# Designing a minibinder against ComFB

The target is competence protein ComFB from a Leptospiraceae bacterium.

Target sequence: MSNRIIRINEWTKNIVNFVEEDLRTQLREVIKDNPGWGWNQISIQDVYAYAMNQLAPIYGEKDLPPKIKYSEGELRSAISVAMKKINENPIHRLED

Starting binder: PSRLVRNVRMLLSLWLEADEEVWREIRRELENASDSEARATFRKFVKLLSPEDAAVLTMIVDAQ

Modelled complex:
């Protein structure tokens, strides 16, 4: 039986990185503020991944409030740095 | 999938908060979708967003 799969799900279930949702929220706002910036599947993923890599994760149980969180300004700064980096490497904005 | 299909999927997944049934429908419609079918799917589901968000996403998709 699949006891290994069940055990993995039970012990890591409901642990989330709170930065992911907070960063997505700010990314939506940055996209709304800069709609002409060449947003597509690749550039959105690259901006998000780069920004996430600049931020330490904040793990916790998804149904409880986090004890700490990044400010709006810190999240937007990480996104701005990522956008600048992606612009310096335009291959990330061309899929073919 | 085409570049447009991938872009539509990404934009909807970033903005649209919906239950699993709606997401199953979106994934089904985008599976093997032509560009025209992907635009039709986008127009259908973007209506679930606020008018402001829908307008921004439509502008981005139309620029594709």
């Amino acid at each position: 039986m699949s006891n290994r799969i069940i055990r993995i799900n039970e012990w890591t279930k409901n642990i989330v990185n709170f930065v992911e949702e907070d960063l997505r929220t700010q990314l939506r706002e940055v996209i709304k503020d800069n709609p002409g910036w060449g947003w597509n599947q690749i550039s959105i993923q690259d901006v998000y991944a780069y920004a996430m890599n600049q931020l330490a994760p904040i793990y916790g149980e998804k149904d409880l409030p986090p004890k700490i969180k990044y400010s709006e300004g810190e999240l937007r700064s990480a996104i701005s740095v990522a956008m600048k980096k992606i612009n310096e490497n335009p291959i990330h904005r061309l899929e073919d | 999938p085409s570049r447009l299909v991938r872009n539509v999927r990404m934009l909807l997944s970033l903005w649209l908060e919906a239950d699993e049934e709606v997401w199953r429908e979106i994934r089904r419609e985008l599976e093997n979708a032509s560009d025209s079918e992907a635009r039709a799917t986008f127009r259908k589901f973007v209506k679930l967003l606020s008018p402001e968000d829908a307008a921004v996403l439509t502008m981005i998709v139309d620029a594709q």

All structures and effects on binding described here come from computational prediction, not from laboratory measurement.

## The binder's loops, helix 4 and supporting helices

What does p.Ala18Glu/p.Phe45Tyr do to the starting binder?

Result: The variant is predicted to bind far better and becomes the parent sequence, which each variant builds on until a better one replaces it. Neither original residue has a steady target contact, nor does Tyr45 in helix 3. Loop residue Glu18 sits near the like-charged target Glu21, while binder Asp53 gains packing against target Lys32. These contacts hardly explain so large a gain, and neither replacement can be credited alone.

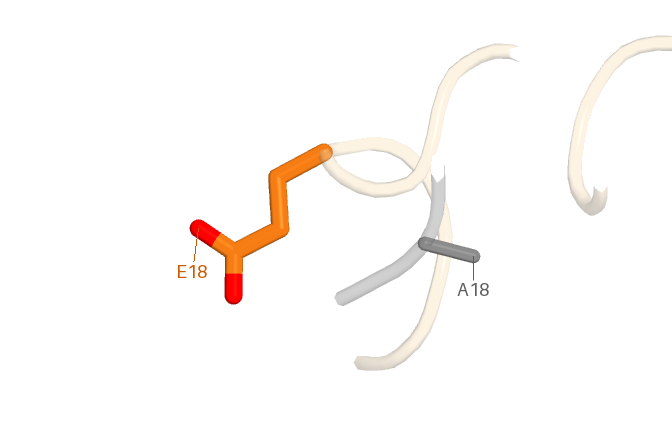
Close-up of p.Ala18Glu, with the old binder laid onto the new pose; old side chains are gray, new ones orange and target residues blue, though none is near enough to draw here. Each close-up shows one of several predicted models, with close polar atoms joined by dashes; the discussion ignores those that don't recur across predictions.

How does p.Glu52Met/p.Ile60Val in helix 4 fare?

Result: It is a far poorer predicted binder. In the parent sequence, Glu52 rests against target Lys32, and Ile60 against target Pro35 and Trp39. The variant cannot be placed reliably on the target. The shorter valine may cover those rings less well, but the two effects are not separated.

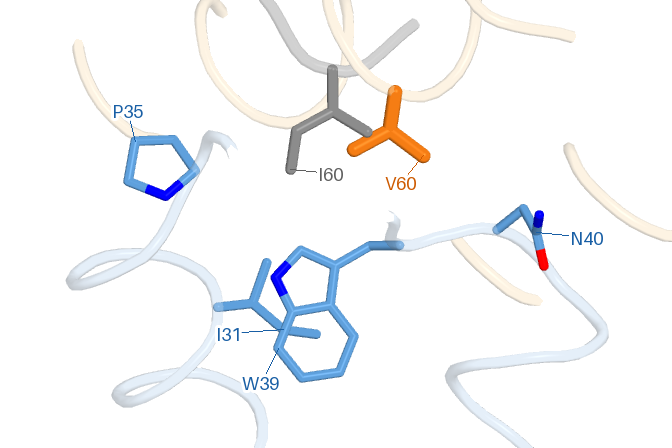
The p.Ile60Val site with target Ile31, Pro35, Trp39 and Asn40.

What follows from p.Gln64Asn at the binder's C-terminus?

Result: This replacement is predicted to strengthen binding and is carried forward. Both residues hydrogen-bond to the backbone of target Trp39. The shorter amide may hold that bond with less flexibility, although the contacts show no difference.

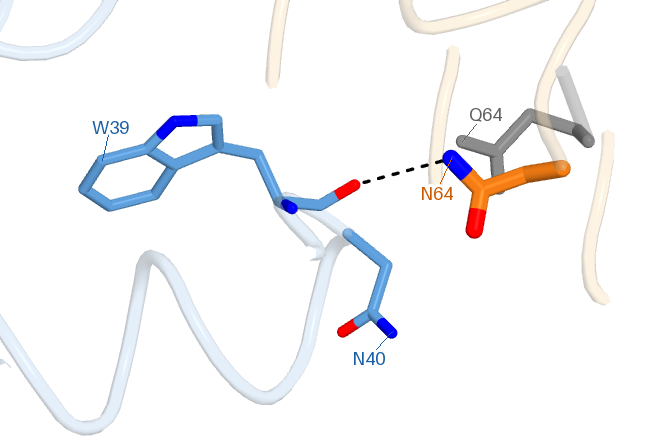
Replacement p.Gln64Asn beside target Trp39 and Asn40.

What is the effect of p.Val22Thr in helix 2?

Result: The variant is expected to be a much weaker binder. Neither residue steadily touches the target, but binder Leu11 loses its packing against target Ile44. Exchanging a methyl for a hydroxyl may disturb how the binder's own helices fit together.

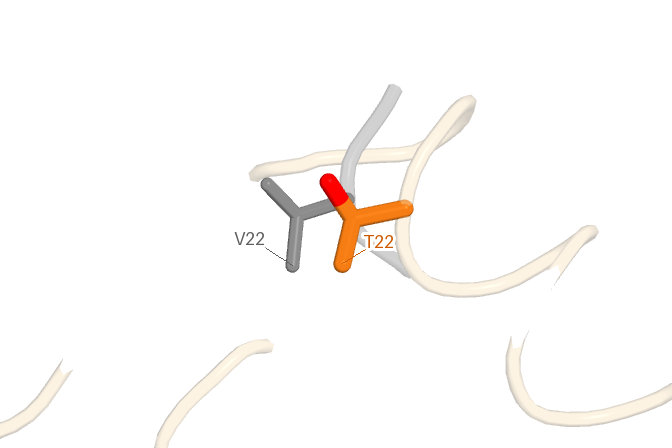
Replacement p.Val22Thr, with no target residue close enough to draw.

How does the loop replacement p.Ser50Asp compare?

Result: By the model, this variant is less likely to bind, so Ser50 stays. Aspartate adds a negative charge, but neither residue has a steady target partner, leaving the decline unexplained.

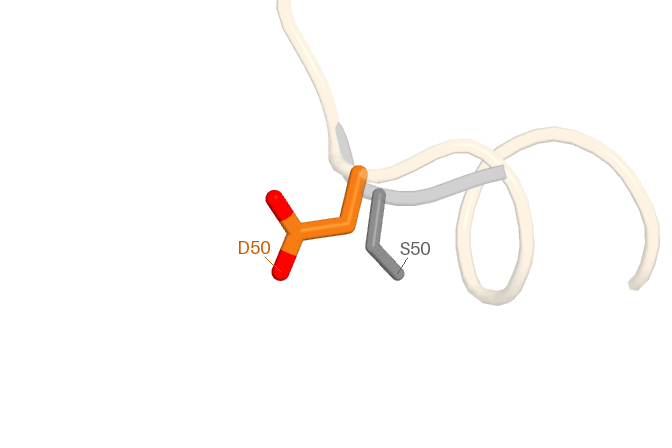
The p.Ser50Asp site, with no target residue in range.

## Helices 1 and 4 along the target's surface

What happens with p.Arg3Leu/p.Glu52Trp?

Result: The pair is predicted to weaken binding greatly. Binder Arg3, in helix 1, lies against target Asp96, and binder Glu52 forms a salt bridge with target Lys32. With both turned hydrophobic, no dependable binding arrangement emerges. Lost charge pairing or added bulk could be responsible.

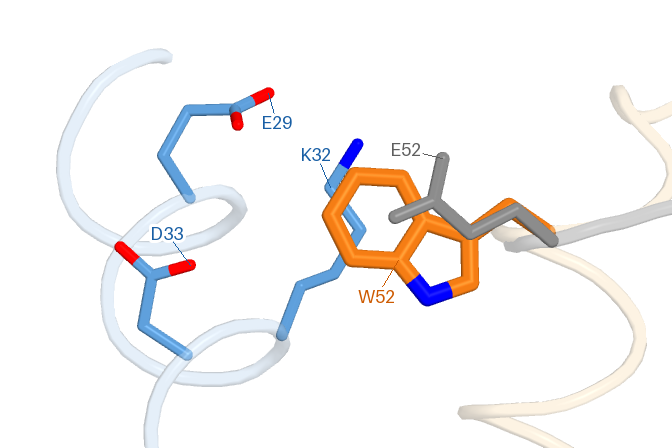
Replacement p.Glu52Trp near target Glu29, Lys32 and Asp33.

Where does p.Asn7Tyr/p.Ile60Tyr lead?

Result: The variant is predicted to bind far worse. Binder Asn7 normally touches target Asn40 and hydrogen-bonds to the backbone of target Gln41, while binder Ile60 meets target Trp39. With the tyrosines, the binder's placement is uncertain, perhaps because one or both rings crowd this target segment.

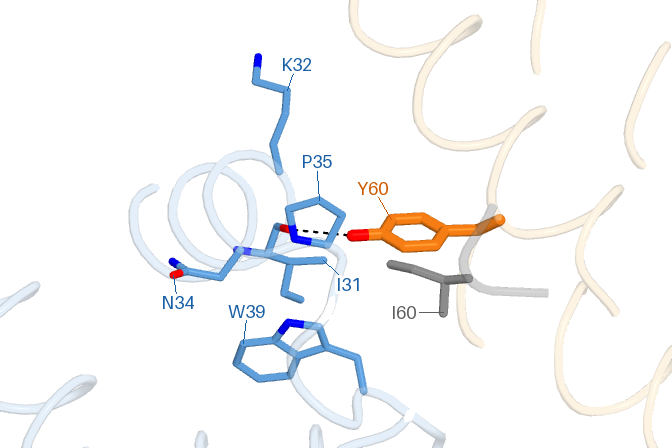
Replacement p.Ile60Tyr with target Ile31, Lys32, Asn34, Pro35 and Trp39.

What does p.Arg3Tyr/p.Met10Thr do in helix 1?

Result: It yields a much poorer predicted binder. Binder Arg3 contacts target Asp96, and binder Met10 spans target Gln41, Ile44 and Gln45. Neither new residue keeps a steady contact, and the binder shifts position. Threonine may lack methionine's reach, though either replacement could contribute.

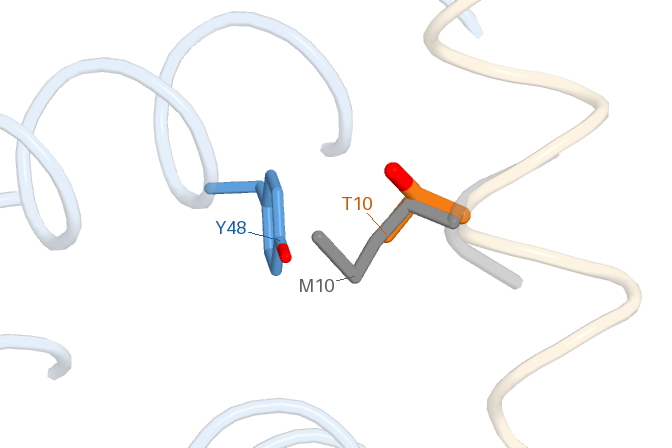
Replacement p.Met10Thr and target Tyr48, with the old binder laid onto the new pose.

How does p.Leu14Ile, also in helix 1, fare?

Result: A far weaker binder is expected. Leu14 nestles against target Arg24, Leu27 and Arg28, with a backbone hydrogen bond to Arg28. Isoleucine keeps both Arg28 interactions but trades Arg24 and Leu27 for target Ile44. Since the two side chains are isomers, shape appears to matter here as well as hydrophobicity.

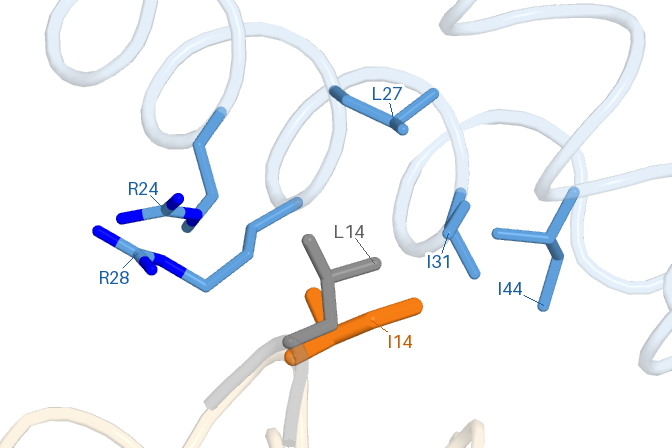
Replacement p.Leu14Ile among target Arg24, Leu27, Arg28, Ile31 and Ile44.

What comes of p.Asp53Tyr in helix 4?

Result: The model makes this variant much less likely to bind. Asp53 packs against target Lys32 and forms a salt bridge with it; with tyrosine, no convincing complex is found. A small carboxylate probably suits the lysine better than a large neutral ring does.

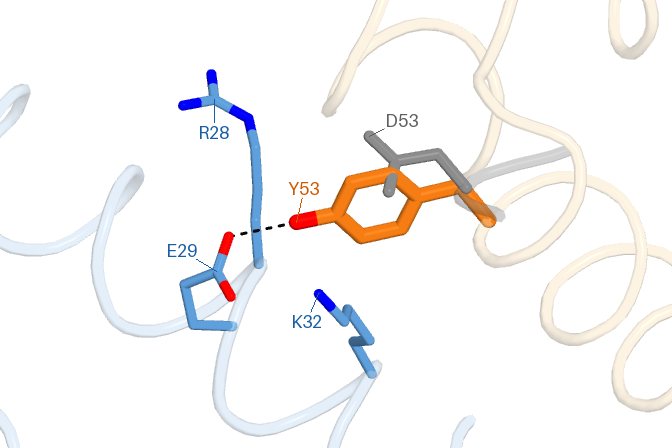
Replacement p.Asp53Tyr beside target Arg28, Glu29 and Lys32.

What is the outcome of p.Leu14Asp/p.Glu52Trp?

Result: Binding is predicted to weaken sharply. The parent sequence holds target Arg24, Leu27 and Arg28 through Leu14, and target Lys32 through Glu52, whereas the variant has no reliable placement. Despite the nearby arginines, aspartate may be costly to bury beside Leu27, but the tryptophan clouds that reading.

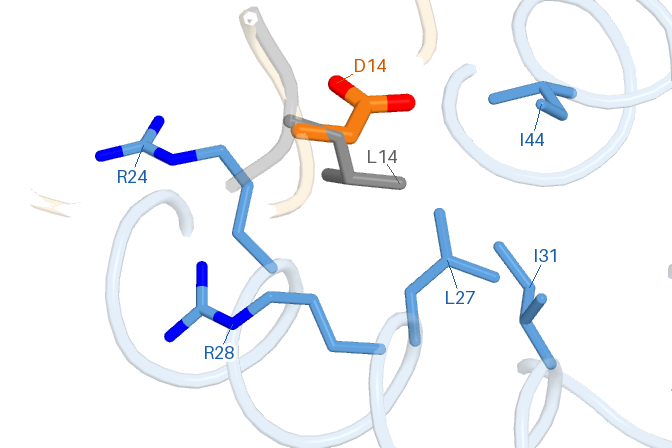
Replacement p.Leu14Asp, laid onto the earlier pose, with target Arg24, Leu27, Arg28, Ile31 and Ile44.

How does p.Leu11Met in helix 1 compare?

Result: It is predicted to bind much worse. Leu11 sits against target Ile44, which methionine only grazes. Binder Glu52 also loses packing with target Lys32, and a new salt bridge from binder Glu18 to target Arg24 does not compensate. Branched leucine seems to fit Ile44 better than a flexible, unbranched chain.

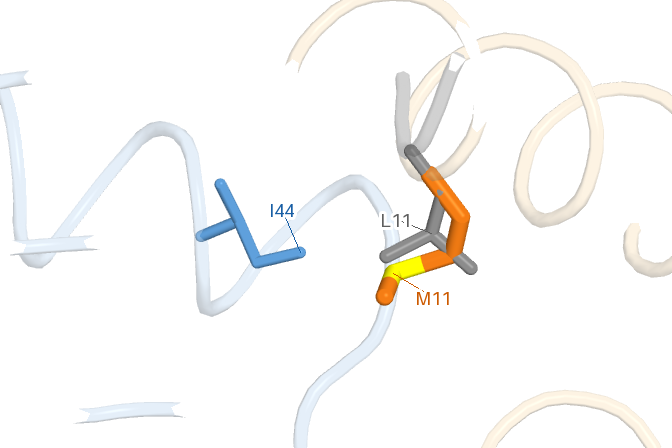
Replacement p.Leu11Met next to target Ile44.

## Helix 3 and the patch around target Lys32

What does p.Thr41Val do in helix 3?

Result: Predicted binding is about unchanged, and the parent sequence keeps Thr41. Neither residue steadily contacts the target, consistent with the hydroxyl contributing little to the interface.

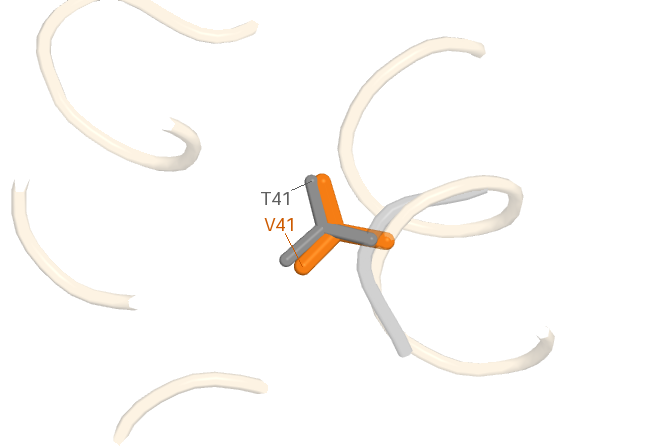
Replacement p.Thr41Val, with no target residue near enough to show.

What follows from p.Trp15Gln in helix 1?

Result: This variant is far less likely to bind, by the model. Trp15 lies across target Arg28, Ile31 and Lys32, and with glutamine the binder finds no well-defined position. The broad indole probably covers Ile31 and the nonpolar stems of both basic residues in a way a polar amide cannot.

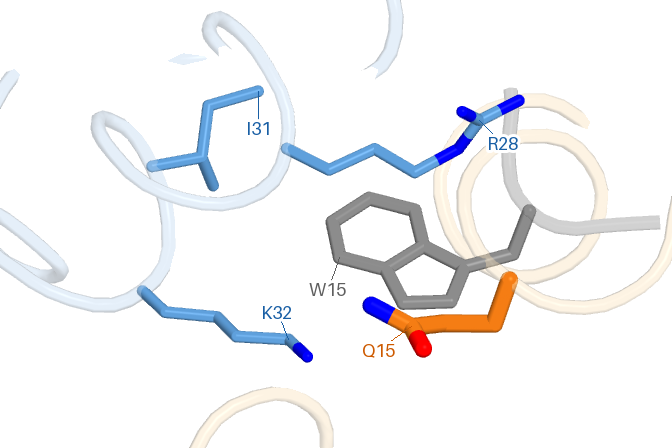
Replacement p.Trp15Gln with target Arg28, Ile31 and Lys32.

How does p.Glu52Ala fare?

Result: It is expected to bind about as well as the parent sequence, which retains Glu52. Alanine gives up both the packing and the salt bridge with target Lys32, so these appear dispensable. Losing glutamate is therefore unlikely, by itself, to explain the paired variants at this position. Bulky replacements or their accompanying changes are better candidates.

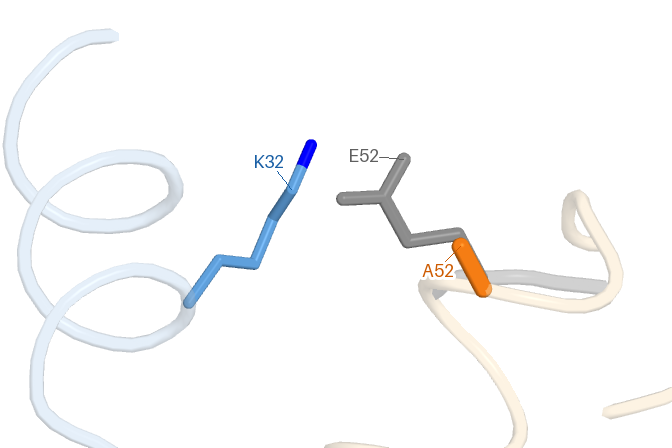
Replacement p.Glu52Ala beside target Lys32.

## Helix 1 and the loop after it

What happens with p.Leu11Tyr?

Result: The variant is a far poorer predicted binder. Leu11 contacts target Ile44, whereas with tyrosine the complex cannot be modelled with confidence. Together with the methionine variant, this suggests a site that needs leucine's particular size and shape.

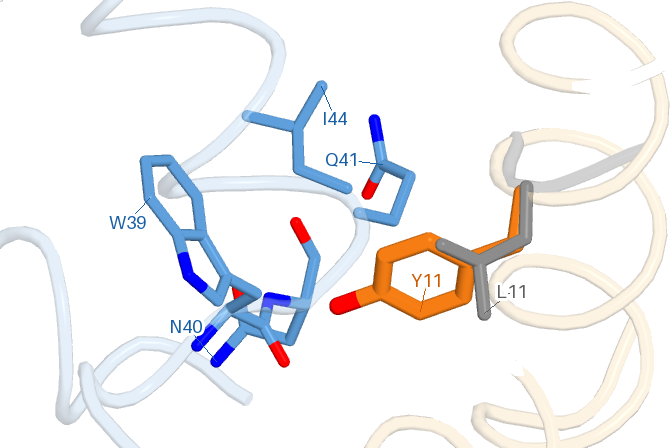
Replacement p.Leu11Tyr, laid onto the earlier pose, with target Trp39, Asn40, Gln41 and Ile44.

What is the effect of p.Asn7Trp/p.Glu52Trp?

Result: A much weaker binder is expected. Binder Asn7 engages target Asn40 and the Gln41 backbone, and binder Glu52 pairs with target Lys32; the tryptophans leave no trustworthy arrangement. Crowding is plausible, but neither an aromatic at position 7 nor Trp52 has been tried alone.

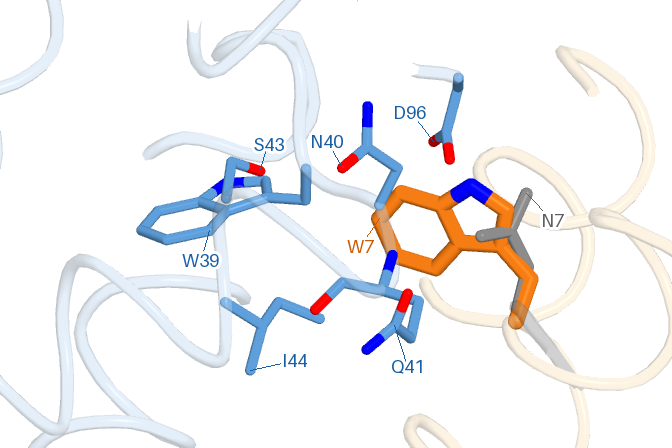
Replacement p.Asn7Trp, laid onto the earlier pose, with target residues including Asn40, Gln41 and Ile44.

What does the loop replacement p.Glu17Gly do?

Result: It is predicted to strengthen binding and joins the parent sequence. Position 17 has no steady target contact before or after, but neighboring binder Glu18 gains a salt bridge with target Arg24. Glycine may let the loop adjust to favor that pairing, although p.Leu11Met shows that the bridge alone is no guarantee.

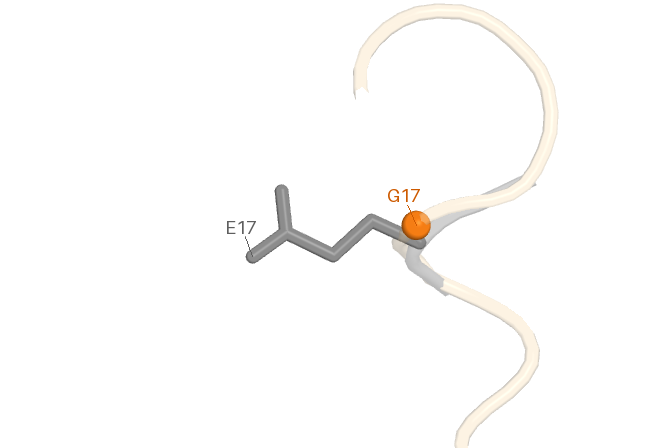
Replacement p.Glu17Gly, with no target residue close enough to appear.

How does p.Met10His compare?

Result: It is predicted to bind far worse, so Met10 stays. In the parent sequence, methionine rests against target Gln41 and Ile44; with histidine, the binder's position is unresolved. A long, flexible, nonpolar chain seems preferred, which also fits the variant containing Thr10.

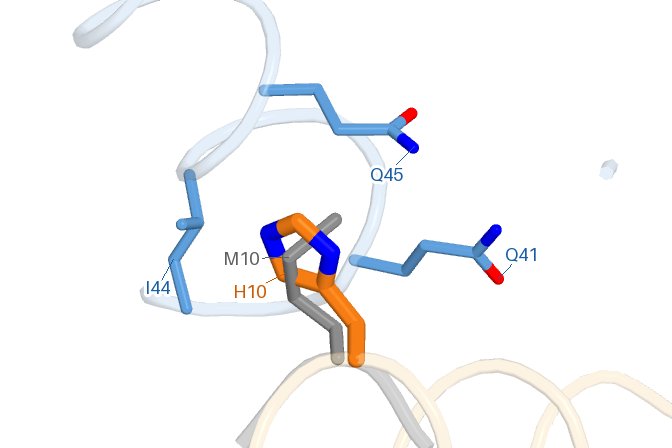
Replacement p.Met10His with target Gln41, Ile44 and Gln45.

## The whole interface

The best design carries p.Glu17Gly/p.Ala18Glu/p.Phe45Tyr/p.Gln64Asn. Its interface is confidently modelled, and it is expected to be a far stronger binder than the starting design.

Final binder: PSRLVRNVRMLLSLWLGEDEEVWREIRRELENASDSEARATFRKYVKLLSPEDAAVLTMIVDAN

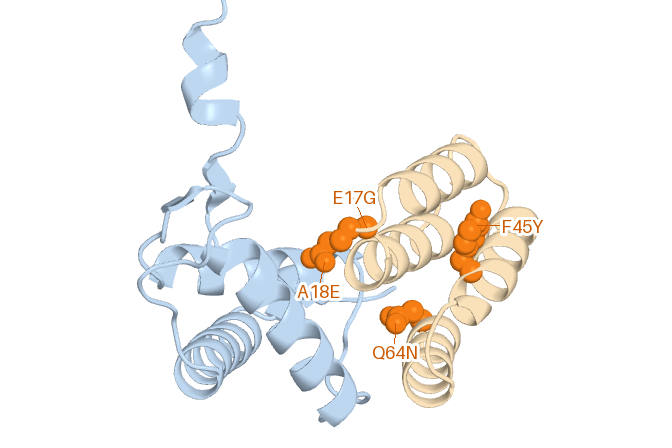
The final complex, with the target pale blue, the binder pale orange and side chains that differ from the start as orange spheres.

Against ComFB, the predictions favor a closely fitted hydrophobic face on binder helix 1: flexible Met10 against target Gln41 and Ile44, Leu14 against target Arg24, Leu27 and Arg28, and broad Trp15 across target Arg28, Ile31 and Lys32. They also favor binder Leu11, although its contact with target Ile44 is not steady in the final complex.

In helix 4, they favor a small acid at position 53 facing target Lys32, while position 52 tolerates alanine. At the binder's edges, they prefer Gly17, Asn64 and, as a pair, Glu18 with Tyr45. Binder Arg3, Asn7 and Ile60 are reasonable to keep, though each is only replaced alongside another residue.

The predictions argue against polar or differently shaped side chains on the helix 1 face, tyrosine at position 53 and, less certainly, large aromatics at positions 7, 52 and 60. They also disfavor binder Thr22 and Asp50, so a position without steady target contacts is not necessarily free to change.